The surface covered here belongs to a MerR family transcriptional regulator from Eubacteriales, whose sequence below may represent a single domain. The site is mostly helical, with a few loop residues, and mixes hydrophobic side chains with polar and charged ones.

Target sequence: MRIKEVAEEFGLLPTTLRFYEEKGLTPPVPRDAHGVRDYGEYERGWVKFIKCMRGAGCSIAMLQKYSRLCREGDETVPERLALLKAQYSALEEKERALKESLAVLRGKIDTYDQHLLQLEKKLRDTP

The starting design is a 64-residue minibinder: MTEEEFEMILEIVYEYVFNPKEGSSDDARDTLNFFADELKDTDYADDYNRIREILLKYLDERDQ

Predicted starting complex, target first:
């Protein structure tokens, strides 16, 4: 599969895919007899993984390290798991902060509605 | 190349330059140079190189 088709499939740019290969986020992509990149299922699977992890907020540097550890063999599984857990914890903290912000805003909205209702009652009782 | 596509590339560049926990200043310089080569034949080559020169100067000053 050609780089332009892979880029379209995952909503990326060909230059982004070349960058991912250069930085080792994705594996080296085989070339055909004319020297043109030919993505197989393995390489596309890695592109999909990197795209998903980028969407989850993983940095390029974190994914460089993760991909390097994968290539180093099974002894690095504890380190790879630690990277994923650290990212998950970072997302949990962002989720908690966002929920706190929503609760503050919800409370402000509810109080504002109460103030409008009290003002409405005062207006009805004036005449 | 569209302006939106150019901005996608700049996001990657800015991630490396402005997030020192993600990589060294040398990694940021390598990334700046990688995209200079990738964009050299596009309508954005001159704009990118102006940005690249500013960011290289910033990295040099930060390293001092």
């Amino acid at each position: 599969m050609r780089i332009k088709e892979v880029a379209e499939e995952f909503g990326l740019l060909p230059t982004t895919l070349r960058f991912y290969e250069e930085k080792g986020l994705t594996p080296p992509v085989p070339r055909d007899a004319h020297g043109v990149r030919d993505y197989g299922e393995y390489e596309r699977g890695w592109v999909k993984f990197i795209k998903c992890m980028r969407g989850a907020g993983c940095s390029i540097a974190m994914l460089q390290k993760y991909s390097r550890l994968c290539r180093e063999g099974d002894e690095t599984v504890p380190e790879r798991l630690a990277l994923l857990k650290a990212q998950y914890s970072a997302l949990e903290e962002k989720e908690r902060a966002l929920k706190e912000s929503l609760a503050v805003l919800r409370g402000k909205i509810d109080t504002y509605d109460q103030h409008l209702l009290q003002l409405e009652k005062k207006l009805r009782d004036t005449p | 190349m569209t302006e939106e596509e150019f901005e996608m590339i700049l996001e990657i560049v800015y991630e490396y330059v402005f997030n020192p926990k993600e990589g060294s200043s040398d990694d940021a310089r390598d990334t700046l140079n990688f995209f200079a080569d990738e964009l050299k034949d596009t309508d954005y080559a001159d704009d990118y190189n102006r940005i690249r020169e500013i960011l290289l100067k910033y990295l040099d000053e930060r390293d001092q």

All structures are generated by a model, and every effect on binding is predicted from them, with nothing measured. Each candidate is built on and compared with the template, meaning the best design up to that point.

## Candidate 1: E15D

E15D shortens an acidic side chain in the binder's first helix and leaves predicted affinity essentially unchanged. Neither the starting design nor this candidate can be placed reliably on the target, so there are no contacts to compare. The starting design remains the template.

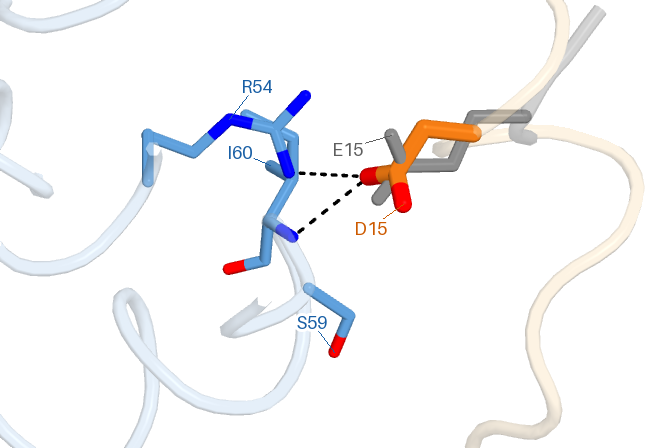
E15D with target residues Arg54, Ser59 and Ile60, showing the old side chain in gray, the new one in orange and the target's residues in blue. The close-ups each come from a single predicted structure, whose polar contacts are dashed; some don't hold up in repeat predictions, and the text doesn't count them.

## Candidate 2: I12M and Y16F

With I12M and Y16F, both in the first helix, the design ranks about level with the template. One substitution removes a branch and the other a ring hydroxyl, but the binder's placement stays uncertain. Neither is kept.

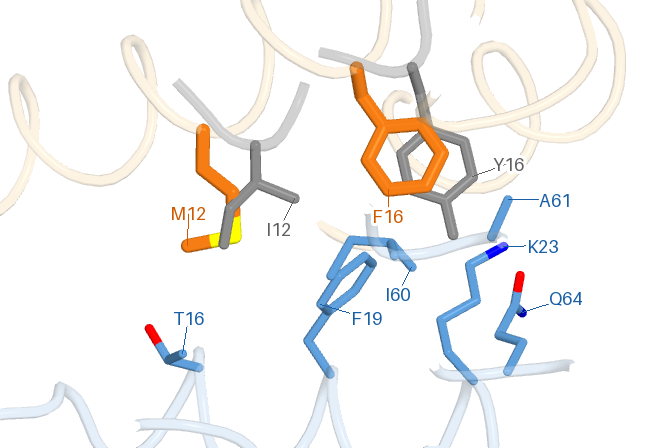
Y16F and I12M with target residues Thr16, Phe19, Lys23, Ile60, Ala61 and Gln64.

## Candidate 3: E5R and I12M

Combining E5R with I12M decreases predicted affinity. The pair reverses a charge and makes a hydrophobic side chain more flexible, both in the first helix. Without a dependable model of the complex, the loss cannot be traced to either, and both are dropped.

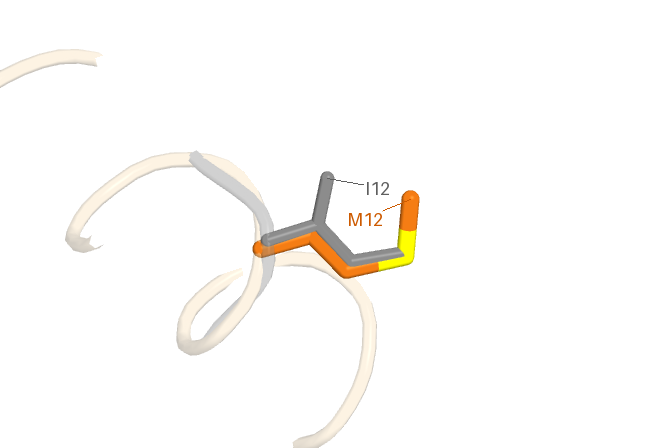
I12M, with the old binder overlaid on the new pose and no target residue near enough to draw.

## Candidate 4: E22Y

E22Y, in the loop between the binder's first two helices, ranks lower than the template. An aromatic ring replaces a carboxylate, but neither version has a well-defined position on the target, so contacts offer no explanation. The template stands.

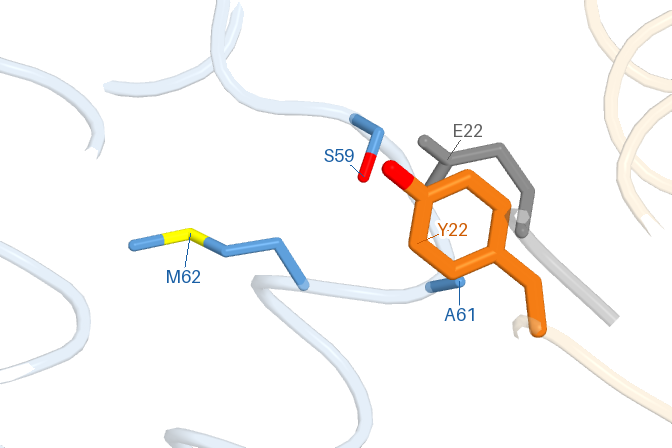
E22Y with target residues Ser59, Ala61 and Met62.

## Candidate 5: E5K and F35V

Together, E5K and F35V are predicted to impair binding. They reverse a charge in the first helix and trade a ring for a small branched side chain in the second. The binding geometry remains unresolved, and both are set aside.

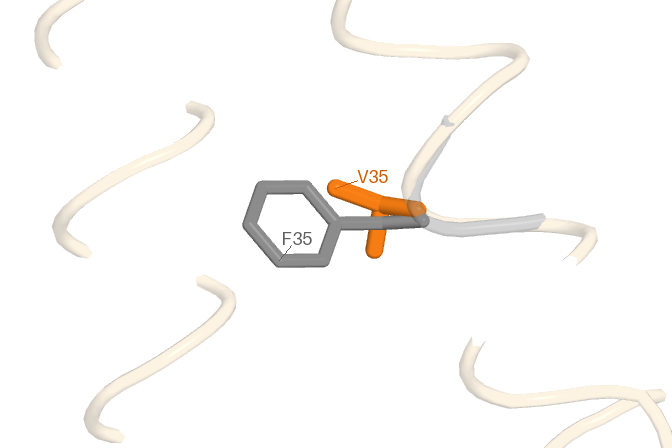
F35V, with the old binder overlaid on the new pose and no target residue within drawing distance.

## Candidate 6: I12Y

Predicted affinity is lower with I12Y, which puts a bulky phenol in place of an aliphatic side chain in the first helix. There are no trustworthy contacts to show whether size or polarity is responsible. The binder keeps Ile12.

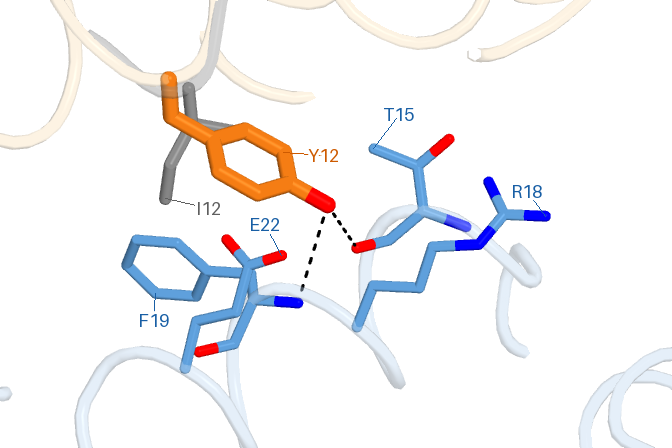
I12Y with target residues Thr15, Arg18, Phe19 and Glu22, the old binder overlaid on the new pose.

## Candidate 7: F35L and E38Q

The second-helix pair F35L and E38Q ranks lower and is not adopted. The binder gives up an aromatic ring and a negative charge, and how it meets the target is still unclear.

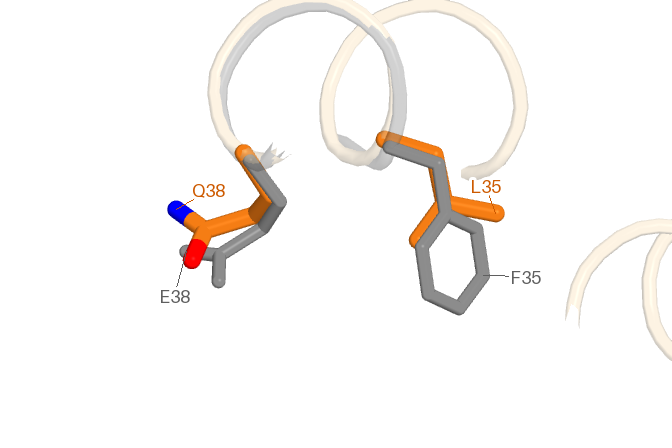
E38Q and F35L, with the old binder overlaid on the new pose and no target residue close enough to show.

## Candidate 8: E38Q

E38Q alone decreases predicted affinity. Glutamine is close to glutamate in size, which suggests that the charge at this second-helix position is useful, although neither complex is defined well enough to identify a partner. The binder retains Glu38.

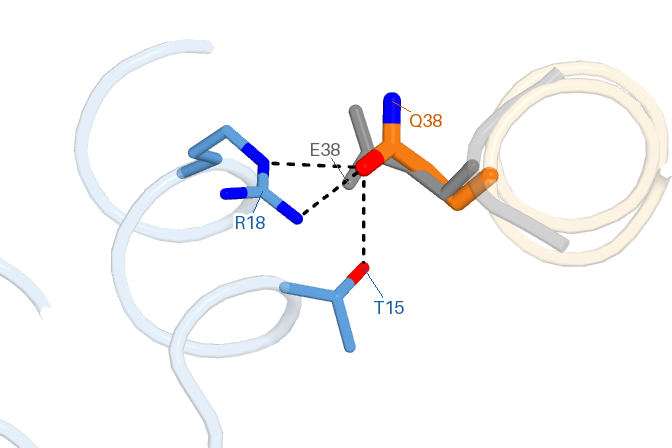
E38Q with target residues Thr15 and Arg18.

## Candidate 9: Y16M

With Y16M in the first helix, predicted affinity increases sharply. The binder now takes a well-defined position, with its Met16 against the target's Ile60. A slim, flexible side chain plausibly fits this hydrophobic spot better than a rigid ring, which would also explain why phenylalanine brings no gain in candidate 2. This candidate becomes the template.

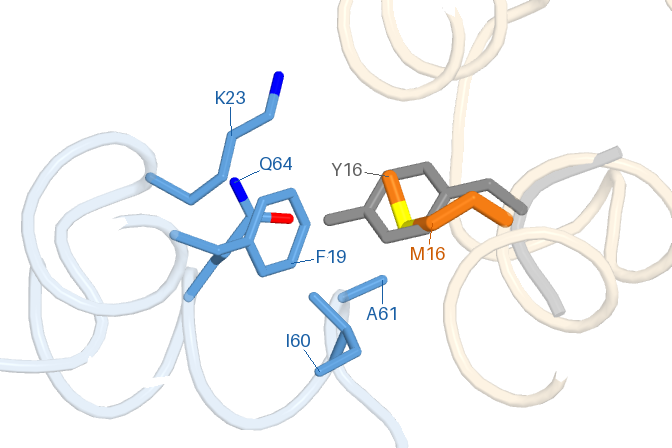
Y16M with target residues Phe19, Lys23, Ile60, Ala61 and Gln64.

## Candidate 10: E22Y and T31V

The modelled interface deteriorates severely when E22Y in the loop is paired with T31V in the second helix. In the template, binder Glu22 hydrogen-bonds to target Ser59 and rests against Ala61, while binder Thr31 lies against target Phe19. The substitutions remove a carboxylate and a hydroxyl from these contact points, and the binder no longer has a reliable placement. This pair alone cannot show which matters more, and neither is kept.

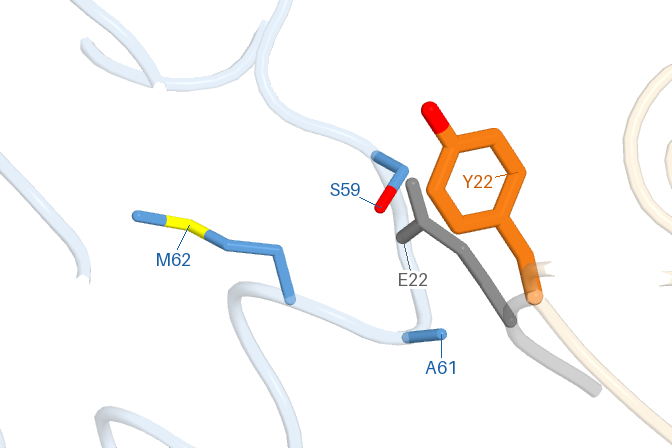
E22Y with target residues Ser59, Ala61 and Met62.

## Candidate 11: M16Y and D27Q

M16Y in the first helix and D27Q in the second give a design that ranks far lower. Beforehand, binder Met16 contacts target Ile60 and binder Asp27 only grazes target Lys23; afterwards, the arrangement of the complex is uncertain. Restoring tyrosine is the likelier cause, given candidate 9, though D27Q may contribute. The template is unchanged.

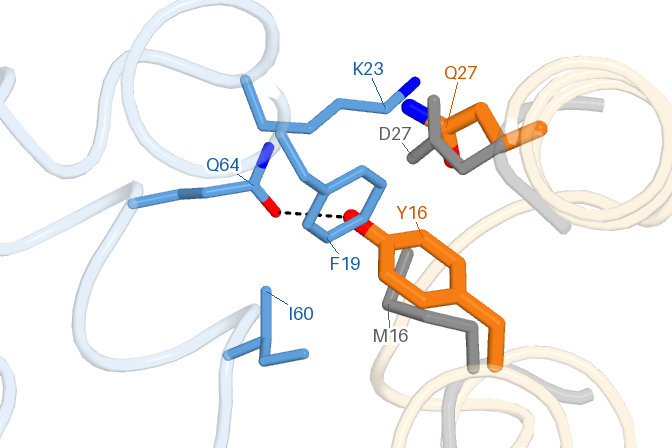
M16Y and D27Q with target residues Phe19, Lys23, Ile60 and Gln64.

## Candidate 12: E22Y

On the Met16 template, E22Y alone is predicted to impair binding. Binder Tyr22 lies against target Ser59 and Ala61 but lacks the glutamate's hydrogen bond to Ser59, and leaving that hydroxyl without a partner may be the cost. The substitution is not taken up. Candidate 10 differs only by T31V and fares much worse, pointing to a separate penalty for valine there.

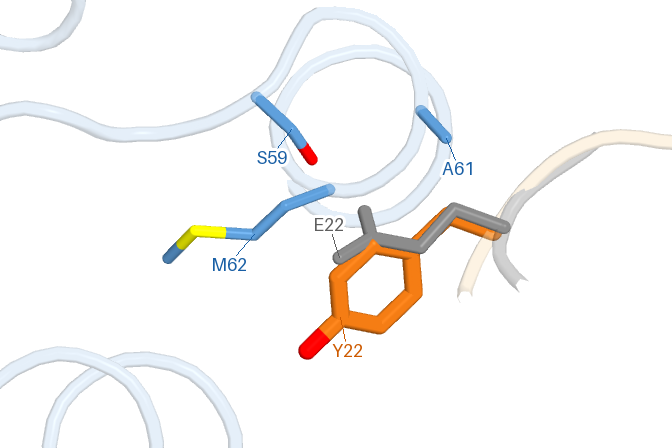
E22Y with target residues Ser59, Ala61 and Met62.

## Candidate 13: N19D

Predicted affinity is much higher with the loop substitution N19D. Neither the asparagine nor the aspartate makes a consistent target contact, so direct contacts do not explain the gain. Nearby, binder Glu22 gains packing against target Ser59 and a hydrogen bond to the backbone of target Ile60, while binder Glu15 loses its own bond to that backbone. The added charge may favor a slightly different seating of the loop. N19D joins Y16M in the template.

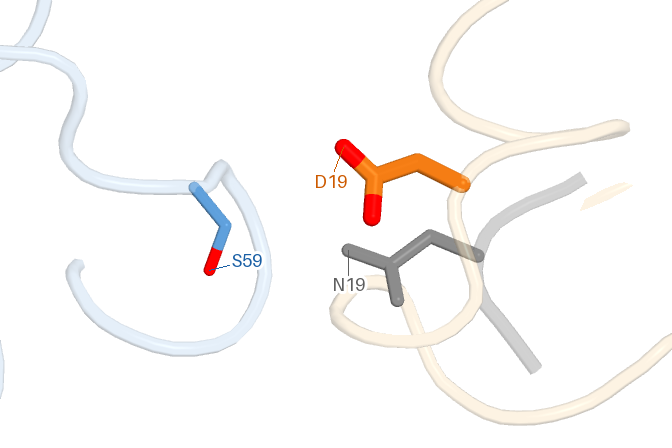
N19D with target residue Ser59.

## Candidate 14: D27E

D27E, in the second helix, makes no appreciable difference to predicted affinity. The longer side chain forms a salt bridge with target Lys23, which Asp27 only brushes, and binder Lys21 gains a hydrogen bond to the backbone of target Gly57. Such polar contacts may repay little more than the cost of shedding water and ordering flexible side chains. Asp27 stays.

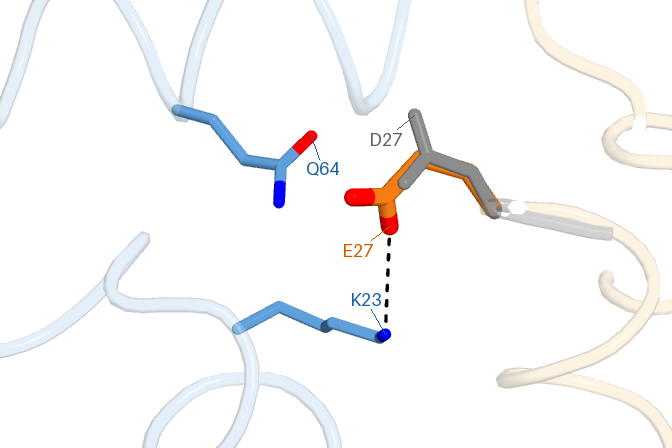
D27E with target residues Lys23 and Gln64.

## Candidate 15: E15D and T31V

Pairing E15D in the first helix with T31V in the second decreases predicted affinity steeply. The template has a salt bridge from Glu15 to target Arg54 and a contact from Thr31 to target Phe19, whereas the candidate cannot be positioned with confidence. T31V is the main suspect, since candidate 10 shares both it and the result. Valine resembles threonine in shape, so the missing hydroxyl may matter. The pair is discarded.

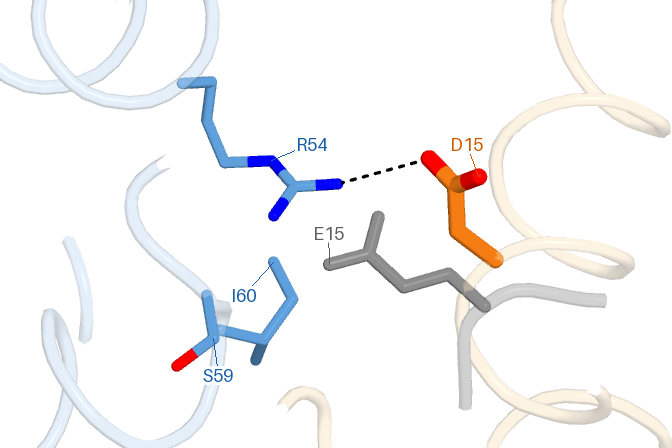
E15D with target residues Arg54, Ser59 and Ile60.

## Candidate 16: E15D and E22Y

With E15D in the first helix and E22Y in the loop, the modelled interface improves. Binder Asp15 keeps the salt bridge to target Arg54, adds packing against Ser59 and hydrogen-bonds to the Ile60 backbone. Binder Tyr22 gives up the glutamate's bonds to the backbone of target Ile60 and Ala61, and instead lies against the hydrophobic Ala61, Met62 and Leu83. Elsewhere, binder Glu11 gains a salt bridge to target Arg54, Ile12 reaches target Thr16 and Asp19 hydrogen-bonds to target Ser59, while Glu38 loses packing against target Arg18.

A reasonable inference is that Asp15 and Asp19 take over the polar role of Glu22, freeing that position for a ring. The earlier E22Y candidates have neither aspartate. Because neither substitution is tested alone on this template, the credit belongs to the pair, and both are carried forward.

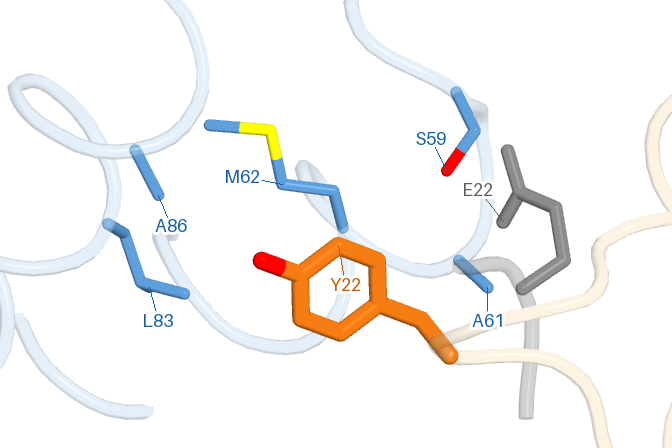
E22Y with target residues Ser59, Ala61, Met62, Leu83 and Ala86, the old binder overlaid on the new pose.

## Candidate 17: I12V

I12V, in the first helix, is predicted to impair binding severely. Binder Ile12 sits against target Thr16 and Phe19, and with valine the complex loses its well-defined arrangement. The side chain is only one carbon smaller, which suggests that this hydrophobic contact needs isoleucine's full reach. The template keeps Ile12.

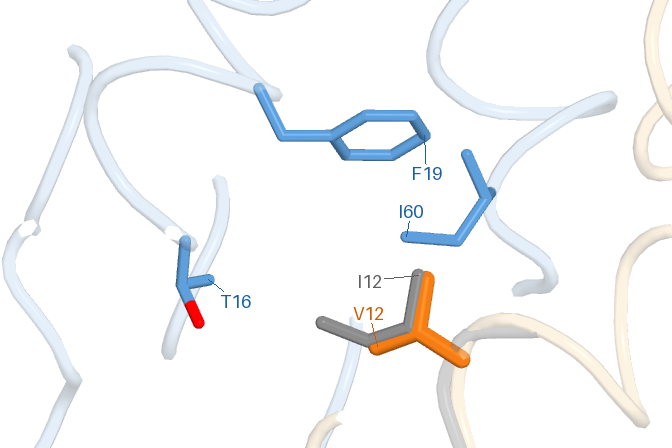
I12V with target residues Thr16, Phe19 and Ile60, the candidate overlaid on the template's pose.

## Candidate 18: M16L and G23H

The design carrying M16L in the first helix and G23H in the loop ranks far lower. The contacts do not account for this: binder Leu16 keeps the contact with target Ile60 and adds Phe19, binder Ile12 also reaches Ile60, and His23, like the glycine, scarcely meets target Ala61. Branched leucine may fit less comfortably than methionine, or the loop may need glycine's backbone freedom. The effects cannot be separated, and neither substitution is kept.

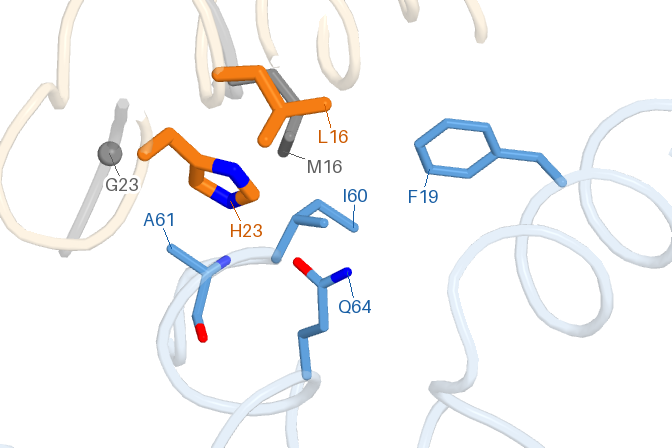
M16L and G23H with target residues Phe19, Ile60, Ala61 and Gln64.

## The resulting design

Candidate 16 is the best design overall. It carries E15D, Y16M, N19D and E22Y, ranks far higher than the starting design and has a confidently predicted interface.

Final sequence: MTEEEFEMILEIVYDMVFDPKYGSSDDARDTLNFFADELKDTDYADDYNRIREILLKYLDERDQ

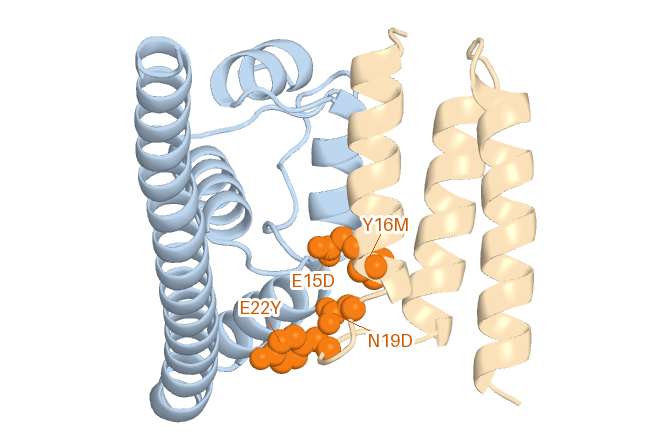
The whole final complex, with the target in pale blue, the binder in pale orange and the side chains that differ from the start as orange spheres.

## What the target favors

The predictions favor hydrophobic cover for the target's Phe19 and Ile60. Binder Ile12, Thr31, Phe34 and Phe35 gather around Phe19, and a flexible methionine at position 16 meets Ile60. Binder Glu5, Met8 and Ile9 extend the cover to target Leu13, though their individual contributions are untested.

Around this center, acidic side chains are favored. Binder Glu11 and Asp15 pair with target Arg54, Asp27 and Asp30 with target Lys23, and Glu38 with target Arg18 and Thr15. In the loop, aspartate at position 19 brings a large predicted gain. Tyrosine at position 22 suits target Ala61, Met62 and Leu83, but is favored only in the design where Asp15 and Asp19 supply hydrogen bonds to the target's Ile60 backbone and Ser59.

The predictions argue against tyrosine at binder position 16, valine or tyrosine at 12, and glutamine at 38. T31V and the pairing of M16L with G23H are also best avoided, and both candidates that replace Phe35 rank lower, though this evidence comes from combined substitutions. Extra contacts alone do not ensure higher predicted affinity, and a substitution disfavored on one template can merit another test once its neighbors change.